User: What surface does this antibody Fv cover on its target, a DUF982 domain-containing protein from a Caulobacteraceae bacterium?

Target: MPIQRAYIALISWIDGDVEDADELRVFAESAESAKTLAREIWLRTKAPLWPTCRITSVEAFPPTRLSSLA

Starting Fv: VH: QVQLLQSGAELVRPGASVTLSCKASGYTFTNYYIHWVKQTPVRGLDWIGAFYAKADFKASNQKVKGRAILTADKSSSTAYMELRSLTSEDSAVYYCTRYDKRYGLDVWGTGTTVTVSS VL: DVLMTQTPLSLPVSLGGQASISCRSSQSLDERRFLNPVEWYLQKPGQSPKLLIYKVSKRFSGVPDRFSGSGSGTDFTLKISRVETEDLGVYYCFQTYTYPFTFGGGTKLEIK

Structure prediction before any mutation:
Amino acid sequence: MPIQRAYIALISWIDGDVEDADELRVFAESAESAKTLAREIWLRTKAPLWPTCRITSVEAFPPTRLSSLA
Amino acid sequence: QVQLLQSGAELVRPGASVTLSCKASGYTFTNYYIHWVKQTPVRGLDWIGAFYAKADFKASNQKVKGRAILTADKSSSTAYMELRSLTSEDSAVYYCTRYDKRYGLDVWGTGTTVTVSS
Amino acid sequence: DVLMTQTPLSLPVSLGGQASISCRSSQSLDERRFLNPVEWYLQKPGQSPKLLIYKVSKRFSGVPDRFSGSGSGTDFTLKISRVETEDLGVYYCFQTYTYPFTFGGGTKLEIK
């Protein structure tokens, strides 16, 4: 089993002139995997309710001392 | 000033149809959802459906499936709800309201009273 | 459909007292927790409803800090400290977890 760590992913989105970001906590092997997973979760959960929202960026924060079992 | 101006009271007979209007001002109409909400003393607020004019997206409550038709005229920034095959159970106050995906139903119209009487 | 069951139906309180209104969903909303899909509305007598709380716990613009929302899973709560006369009306919870969206049945706040 690959080692997984907690990441905080921020998904910025736009719908018309409305912009916001959603924060997701995910477990992944890397920041890049965290971004991919967060995008997939967002597309599976938010997009069916709000199909006109489009992602403008996905950021993932790497593990910190607090997120690694403070 | 963001406003939703709703059409006036309606008195209609059972079996007829009625079309309610909701004119938006003070914001870009096509960038926001319009939701329709029914209110009666017994049930309180009931969500009817939502319409998003930019994408022609619709969602509606199955309780009114096929009887509630949601449309809009982009050029006049006006949303419409047609209710067909009216019964006395359709007598209510109907609100249009704007949904902002960051917050919720942040702007409400003043409501249109529909009275269905034989 | 997700049903929102609101209690109590009527809530008499003293001026300056506290009020607590419960809203229970028929299924857990935690699968889509990041959506924070619960809002609270107040309809004052003779007025249209107004948004009070969004994303479960965030106060909308102009809402006093004596209003607070909380909850997760199936249990959501609106609390009002130091109740004032302008707080009179009917309070509704609202879920945006899945279509069709649904309101709770309402709680009428009354001043003793």
């Amino acid at each position: 089993m690959p080692i997984q760590r907690a990441y905080i992913a921020l998904i910025s989105w736009i719908d018309g002139d409305v912009e916001d970001a959603d924060e997701l906590r995910v477990f992944a092997e890397s920041a890049e995997s965290a971004k991919t997973l967060a995008r997939e979760i967002w597309l599976r959960t938010k997009a069916p309710l709000w199909p006109t929202c489009r992602i403008t960026s996905v950021e993932a924060f790497p593990p910190t001392r607090l997120s690694s079992l403070a | 000033q963001v406003q939703l101006l709703q059409s006036g009271a309606e008195l209609v007979r059972p079996g007829a149809s009625v079309t309610l209007s909701c004119k938006a001002s003070g914001y870009t109409f096509t960038n926001y959802y319009i939701h329709w909400v029914k209110q009666t003393p017994v049930r309180g607020l009931d969500w009817i459906g939502a319409f998003y004019a930019k994408a022609d997206f619709k969602a509606s409550n199955q309780k009114v499936k096929g009887r509630a038709i949601l449309t809009a005229d982009k050029s006049s920034s006006t949303a419409y709800m047609e209710l067909r095959s009216l019964t006395s159970e359709d007598s209510a106050v109907y609100y249009c309201t704007r949904y902002d995906k960051r917050y919720g139903l942040d702007v409400w119209g003043t409501g249109t009273t529909v009275t269905v009487s034989s | 459909d997700v049903l929102m069951t609101q209690t109590p139906l009527s809530l008499p309180v003293s001026l300056g007292g506290q009020a607590s209104i419960s809203c229970r969903s028929s299924q857990s909303l935690d699968e889509r927790r990041f959506l924070n899909p619960v809002e609270w509305y107040l309809q004052k007598p003779g007025q249209s409803p107004k948004l009070l709380i969004y994303k479960v716990s965030k106060r909308f613009s102009g809402v006093p800090d004596r209003f607070s929302g909380s909850g997760s899973g199936t249990d959501f709560t609106l609390k009002i400290s130091r109740v004032e006369t302008e707080d009179l009306g009917v309070y509704y919870c609202f879920q945006t977890y899945t279509y069709p969206f649904t309101f709770g049945g309402g709680t009428k706040l009354e001043i003793k």

Advisor: It covers acidic strands and their connecting loop, from Trp13 to Leu24, a helical stretch from Ile41 to Leu49, and the loop from Trp50 to Cys53. All structures and binding outcomes here are computed, not measured. Numbering is sequential along each chain. Binder residues are marked heavy or light; the rest are the target's. The template is the best design so far.

User: Light Lys55 forms a salt bridge with Asp20. Is light K55H predicted to improve on the template?

Advisor: No, it is roughly equal, so the template stays. The histidine makes no lasting contact, suggesting that this bridge contributes little.

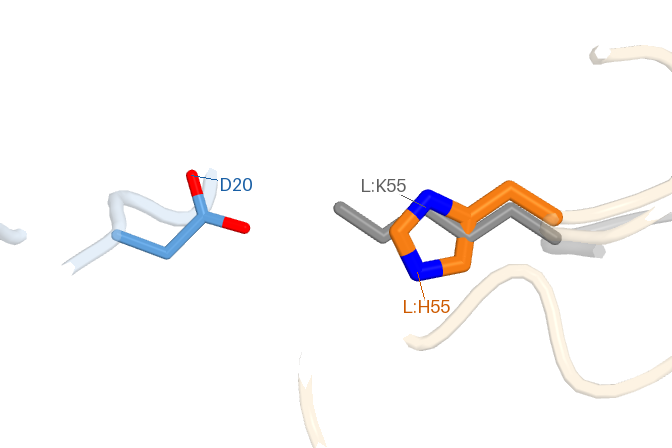
Light K55H near Asp20, with the old side chain gray, the new one orange and target residues blue. Only one of the repeated predictions is pictured each time, with dashes for its possible hydrogen bonds; the text goes by what most predictions agree on, which may be fewer bonds.

User: Heavy Tyr33 rests on Trp50, and heavy Tyr52 touches Thr52 and hydrogen-bonds to Asp15. What is the verdict on heavy Y33L+Y52N?

Advisor: Unfavourable: predicted binding drops, and no reliable pose emerges. Losing aromatic surface may be the cause, though neither swap is isolated.

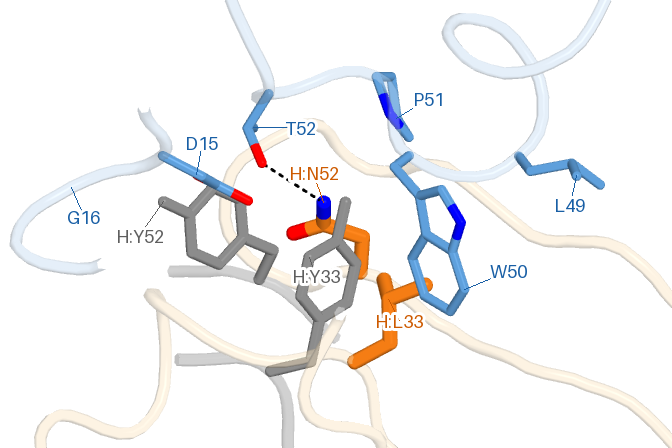
Heavy Y33L+Y52N near Asp15, Trp50 and Thr52.

User: Light Phe34 nestles among Asp22, Leu24, Ile41, Trp42 and Thr45, while light Thr96 grazes Leu49. Does light F34L+T96Y hurt?

Advisor: Yes, predicted binding weakens and the placement is uncertain. Leucine may underfill that largely hydrophobic patch, or the tyrosine may crowd its neighbours.

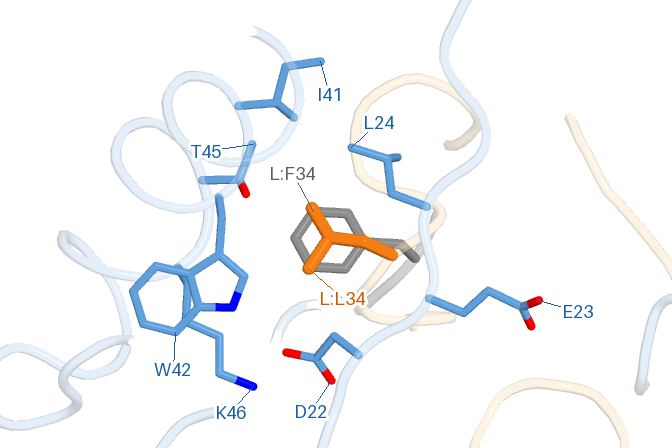
Light F34L near Leu24, Ile41 and Trp42.

User: Light Arg32 lies against Thr45. How does light R32Y alter the interaction?

Advisor: It is predicted to strengthen, making this the template. The tyrosine meets Ile41, although heavy Tyr99 loses Trp50. A neutral ring probably suits this helix, which carries Arg44 and Lys46, better than another positive charge.

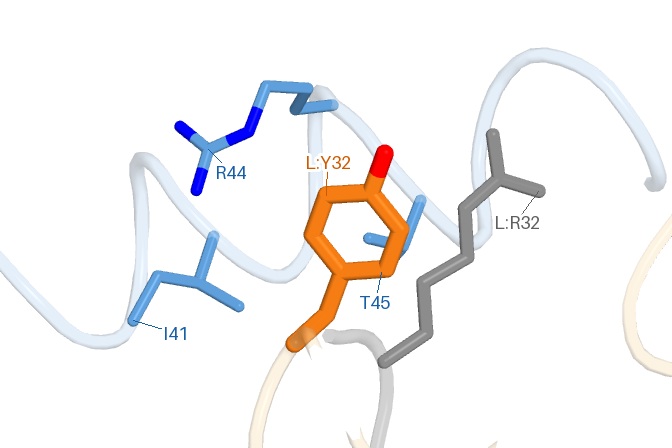
Light R32Y near Ile41, Arg44 and Thr45.

User: Heavy Tyr32 touches Val18, heavy Tyr33 holds Trp50 and the Leu49 backbone, and light Tyr32 and Phe34 share Ile41. Is heavy Y32Q+Y33F with light Y32R+F34G an improvement?

Advisor: No, it is predicted to be a large step backward, without a dependable pose. It undoes the previous gain and strips away the light Phe34 ring, among other possible causes.

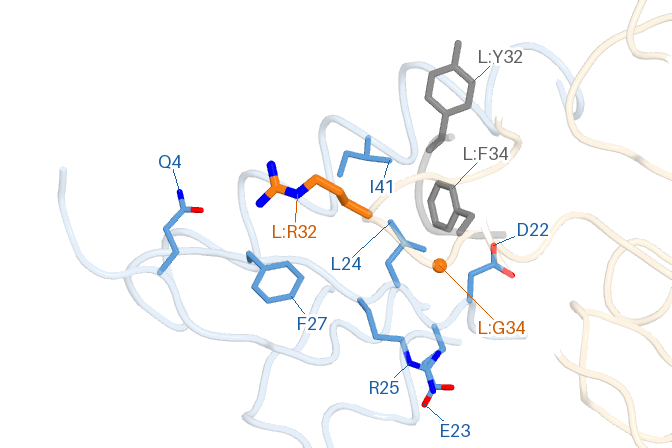
Light F34G+Y32R near Leu24 and Ile41.

User: Heavy Phe57 contacts Pro51, light Phe101 contacts Leu49, and light Tyr32 and Phe34 line the helix. How would you judge heavy F57Y with light Y32I+F34I+F101L?

Advisor: Very unfavourable for predicted binding, with no trustworthy pose. The light swaps stay hydrophobic, so ring shape and size may matter too.

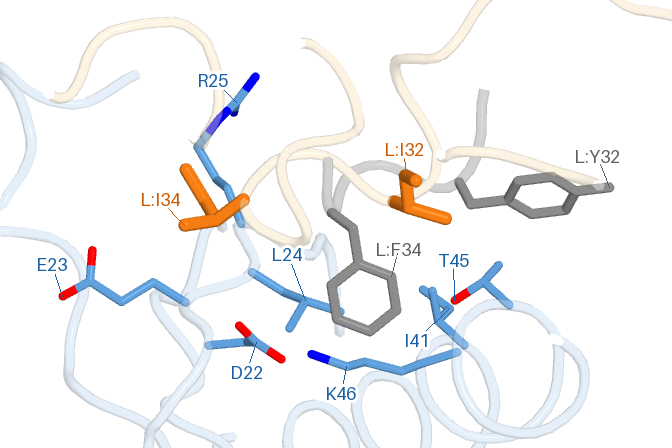
Light F34I+Y32I near Leu24, Ile41 and Thr45.

User: Heavy Lys101 lies against Trp13 and Trp50 and pairs with Asp15; light Arg33 skims Leu24 and Arg25. Does heavy K101R with light R33G hurt?

Advisor: No, it helps in the prediction and becomes the template. Contacts are essentially unchanged and don't explain the gain. Arginine may stack better on tryptophan, or the glycine may relieve repulsion near Arg25.

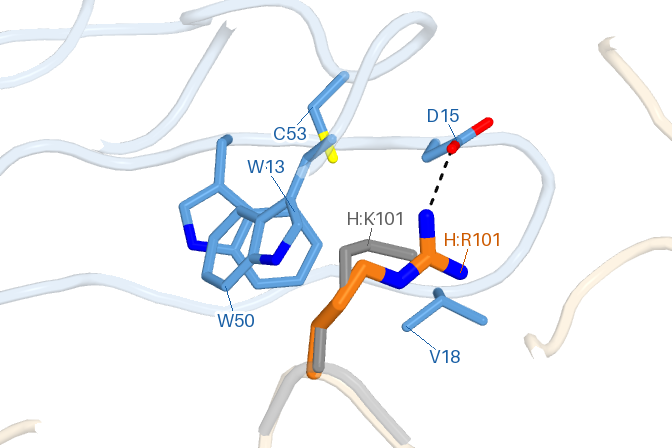
Heavy K101R near Trp13, Asp15 and Trp50.

User: Heavy Tyr33 holds Trp50 and the Leu49 backbone, heavy Ala55 brushes Pro51 and Thr52, and light Tyr97 brushes Thr45 and Leu49. What does heavy Y33I+A55M with light Y97P do?

Advisor: The modelled interaction is greatly diminished, and the pose is unresolved. Isoleucine cannot supply the tyrosine's hydrogen bond, and proline could distort the light loop.

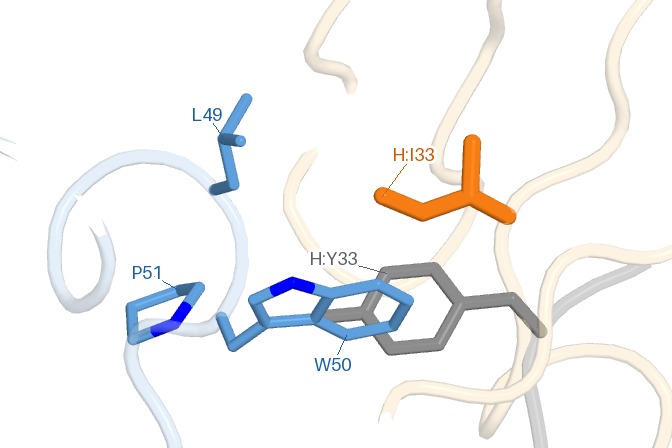
Heavy Y33I near Leu49, Trp50 and Pro51.

User: Heavy Tyr32 sits against Val18. Does heavy Y32K beat the template?

Advisor: No, it is predicted to be worse. Lysine gains a salt bridge to Asp17 but leaves Val18, and heavy Asn31, Tyr33 and Tyr52 lose their previous hydrogen bonds. An exposed charge pair apparently cannot replace the ring's fit.

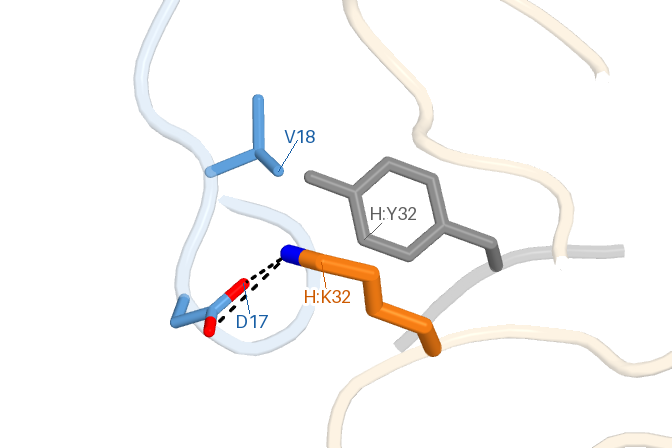
Heavy Y32K near Asp17 and Val18.

User: Heavy Asn31 hydrogen-bonds to Asp17, heavy Tyr32 meets Val18, light Tyr32 meets Ile41 and Arg44, and light Lys55 pairs with Asp20. Your verdict on heavy N31F+Y32F with light Y32G+K55Y?

Advisor: Unfavourable; predicted binding falls. Heavy Phe31 reaches Asp17 and Val18, and light Tyr55 bonds to Lys46. But heavy Phe32 disengages and light Gly32 only skirts the target, losses that plausibly outweigh the gains.

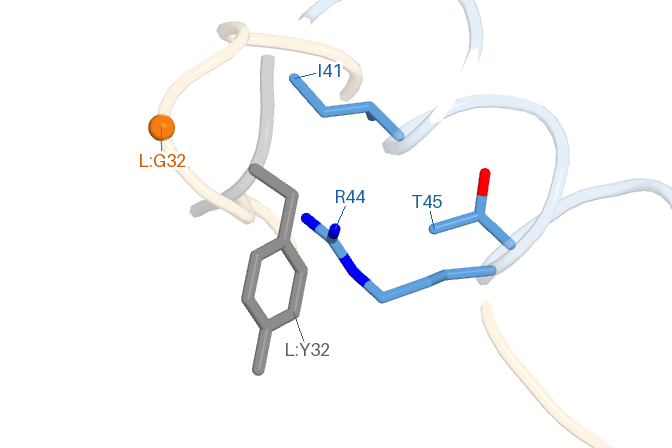
Light Y32G near Ile41, Arg44 and Thr45.

User: Heavy Tyr52 hydrogen-bonds to Asp15 and Thr52; heavy Ala53, light Glu31 and light Val38 have no stable contacts. Does heavy Y52H+A53P with light E31P+V38I hurt?

Advisor: No, predicted binding improves, and this becomes the template. Heavy His52 rests against Thr52 without those bonds, while heavy Tyr32 gains one to Asp17. The other new residues stay off the target. The prolines might stiffen their loops, but no swap can be credited alone.

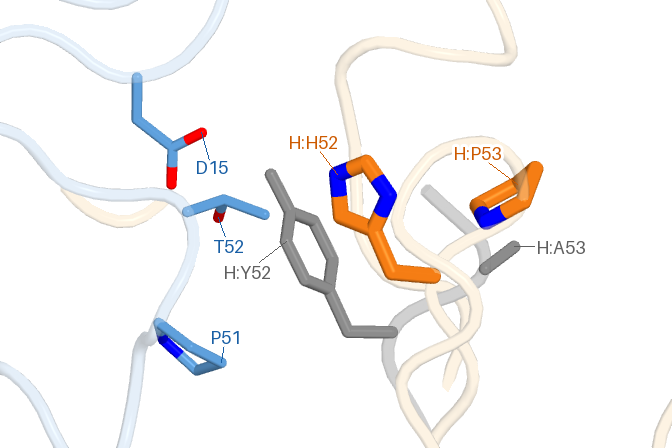
Heavy Y52H+A53P near Asp15, Pro51 and Thr52.

User: Heavy Tyr32 bonds to Asp17, heavy Tyr99 touches Trp50, light Leu35 touches Lys46, and light Tyr99 bonds to the Leu49 backbone. How does heavy Y32F+Y99F with light L35N+Y99L change things?

Advisor: Predicted binding weakens sharply. The replaced tyrosines' nonpolar contacts survive, but both hydrogen bonds vanish and light Asn35 leaves Lys46. Those hydroxyls probably matter.

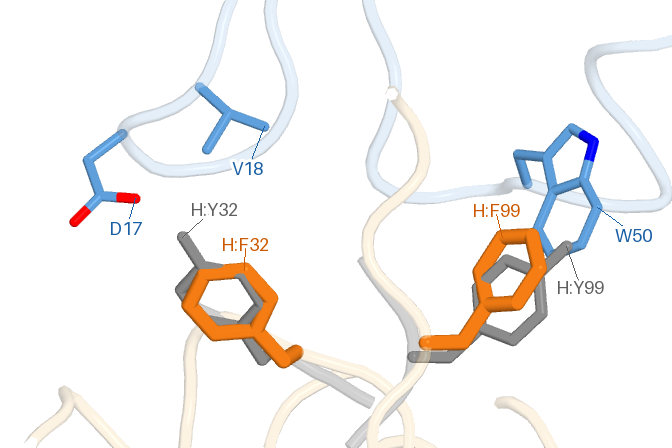
Heavy Y32F+Y99F near Asp17, Val18 and Trp50.

User: Light Tyr32 covers Ile41 and Thr45 and bonds to Arg44; light Thr98 grazes Leu49, which light Tyr99 grips. Is light Y32G+T98Y+Y99L an improvement?

Advisor: No, it is predicted to be far worse. Light Gly32 retains only glancing contact, light Tyr98 adds none, and light Leu99 touches Leu49 without a hydrogen bond. The hold on the helical stretch likely loosens at both ends.

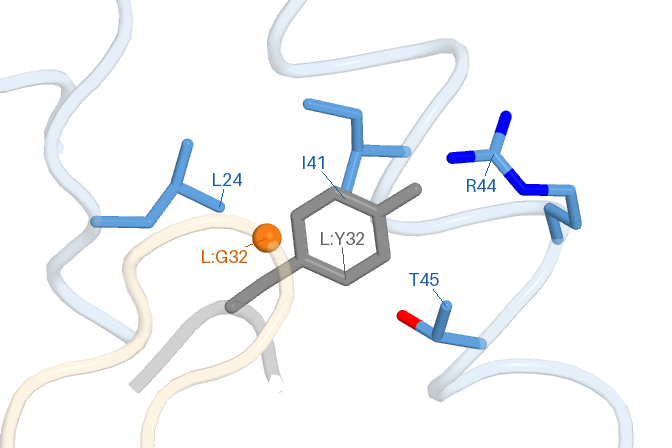
Light Y32G near Ile41, Arg44 and Thr45.

User: Heavy Thr28 skims Asp17, heavy Tyr32 holds Asp17 and Val18, heavy Tyr99 meets Trp50, and light Leu35 meets Lys46. What about heavy T28S+Y32D+Y99P with light L35F?

Advisor: Strongly unfavourable in the prediction. Light Phe35 spreads across Thr45, Lys46 and Leu49, and heavy Pro99 keeps Trp50, but heavy Ser28 and Asp32 lose contact. Asp17 may repel the new aspartate.

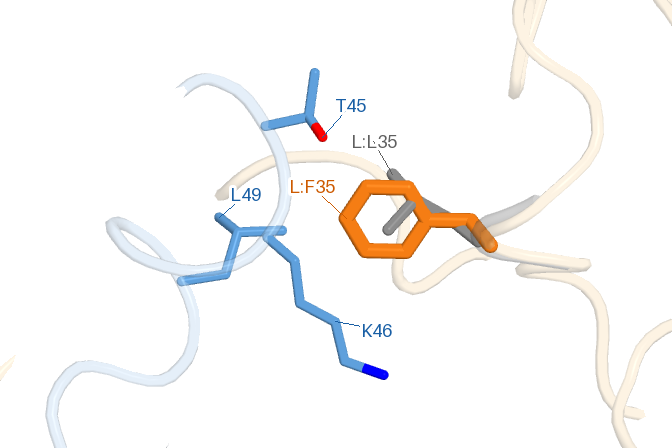
Light L35F near Thr45, Lys46 and Leu49.

User: Heavy Tyr32 holds Asp17 and Val18, heavy Phe57 meets Pro51, light Phe34 sits by Leu24 and Trp42, and light Thr96 grazes Leu49. Does heavy Y32L+F57Y with light F34T+T96Y hurt?

Advisor: Yes, predicted binding falls steeply, with no credible pose. Every design replacing light Phe34 shares that uncertainty, although none changes it alone.

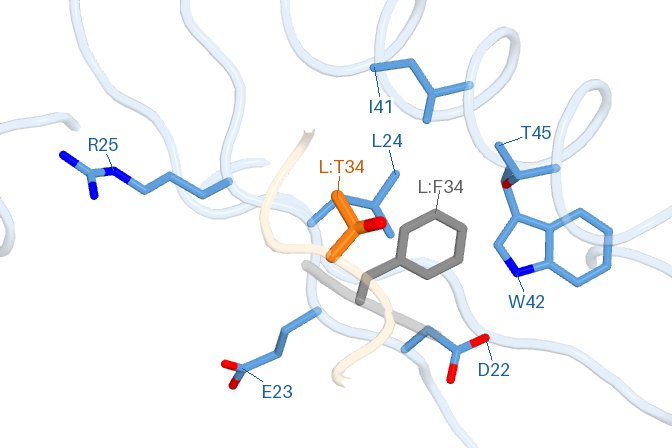
Light F34T near Leu24, Trp42 and Thr45.

User: Heavy Asp100 brushes Val18, heavy Arg101 pairs with Asp15 beside Trp13 and Trp50, and heavy Leu105 has no lasting contact. What is the effect of heavy D100Y+R101M+L105M?

Advisor: The predicted interaction is enhanced, and this becomes the template. Heavy Tyr100 settles on Val18, heavy Met101 keeps both tryptophans without the salt bridge, and heavy Met105 stays clear. Heavy Arg102 gains bonds to Asp20 and the Glu19 backbone. Removing an acid beside acidic strands while adding nonpolar contact may explain the gain.

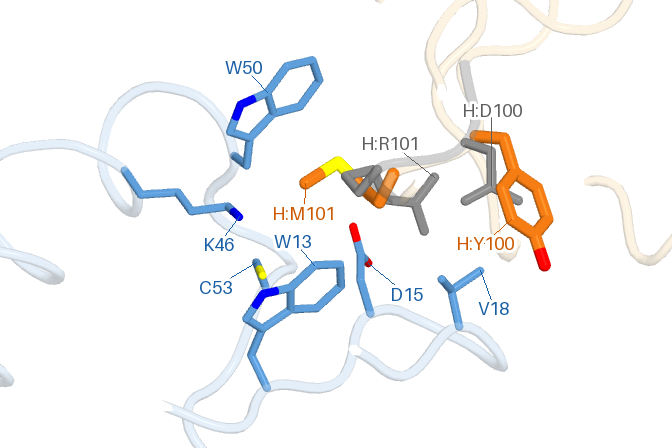
Heavy R101M+D100Y near Trp13, Val18 and Trp50.

User: Heavy Tyr32 engages Asp17 and Val18, and heavy Met101 touches Trp13, Asp15 and Trp50. Does heavy Y32K+M101R improve matters?

Advisor: No, it is a predicted step backward, despite salt bridges to Asp17 and Asp15. Heavy Arg101 sits near the like-charged Lys46, but heavy Y32K already does worse alone and could account for the loss.

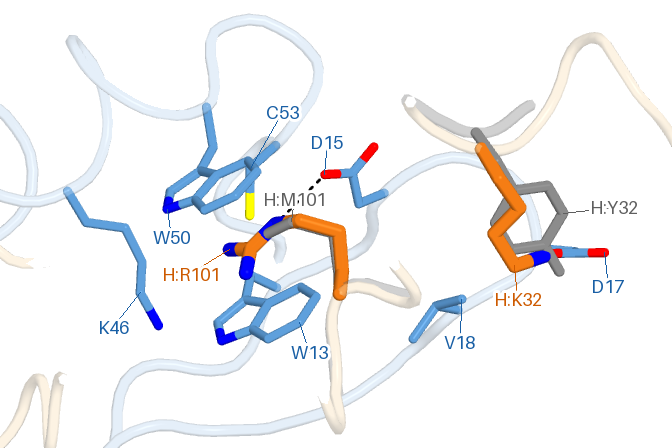
Heavy M101R+Y32K near Asp15, Asp17 and Lys46.

User: Light Tyr99 contacts Leu49 and bonds to its backbone; light Phe101 rests on Trp50. Your verdict on light Y99A+F101L?

Advisor: Very unfavourable for predicted binding. The alanine scarcely reaches Leu49, and the leucine shifts from Trp50 to Leu49. Smaller side chains seem unable to cover this ridge.

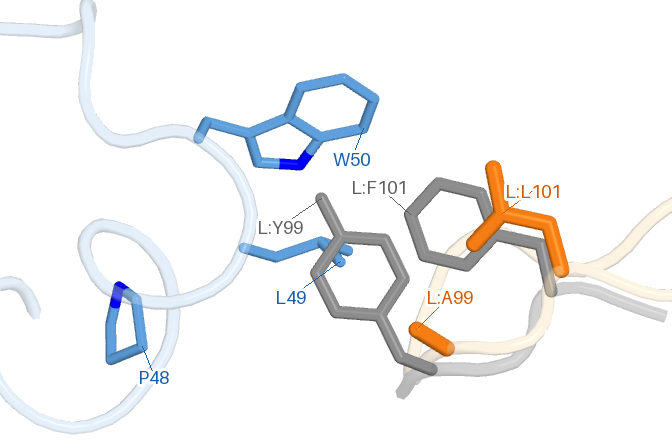
Light Y99A+F101L near Leu49 and Trp50.

User: Which design is best overall?

Advisor: The one carrying heavy Y52H+A53P+D100Y+K101M+L105M and light E31P+R32Y+R33G+V38I. It is predicted to bind far better than the start, with a confidently modelled interface.

Final Fv: VH: QVQLLQSGAELVRPGASVTLSCKASGYTFTNYYIHWVKQTPVRGLDWIGAFHPKADFKASNQKVKGRAILTADKSSSTAYMELRSLTSEDSAVYYCTRYYMRYGMDVWGTGTTVTVSS VL: DVLMTQTPLSLPVSLGGQASISCRSSQSLDPYGFLNPIEWYLQKPGQSPKLLIYKVSKRFSGVPDRFSGSGSGTDFTLKISRVETEDLGVYYCFQTYTYPFTFGGGTKLEIK

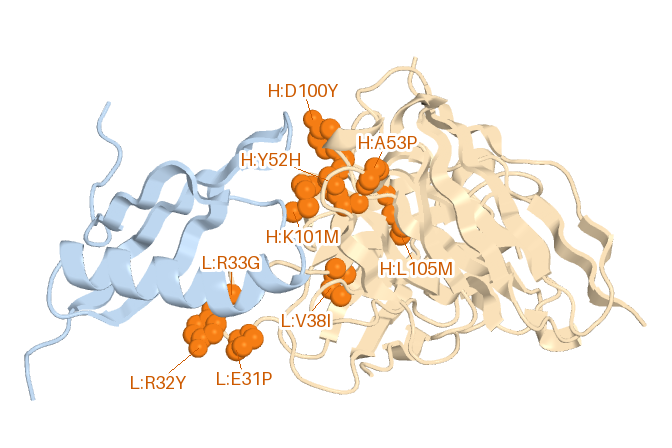
The final complex, target pale blue and binder pale orange, with side chains that differ from the start as orange spheres.

User: What does this target want from a binder?

Advisor: The predictions favor aromatic rings, often with a hydroxyl. Light Tyr32, supported by an isolated swap, covers Ile41 and Thr45 and bonds to Arg44. Heavy Tyr32, which beats lysine in isolation, holds Asp17 and Val18.

Evidence from combined swaps favors light Phe34 against Leu24 and Trp42, light Tyr99 bonding to the Leu49 backbone, and heavy Tyr33 and light Phe101 around Trp50. Heavy position 101 suits a long side chain against Trp13 and Trp50 and needs no charge, while heavy Tyr100 and Arg102 cover Val18 and Asp20.

The predictions discourage shrinking those rings, removing their hydroxyls, or trading a well-seated ring for a salt bridge, however acidic the surface looks.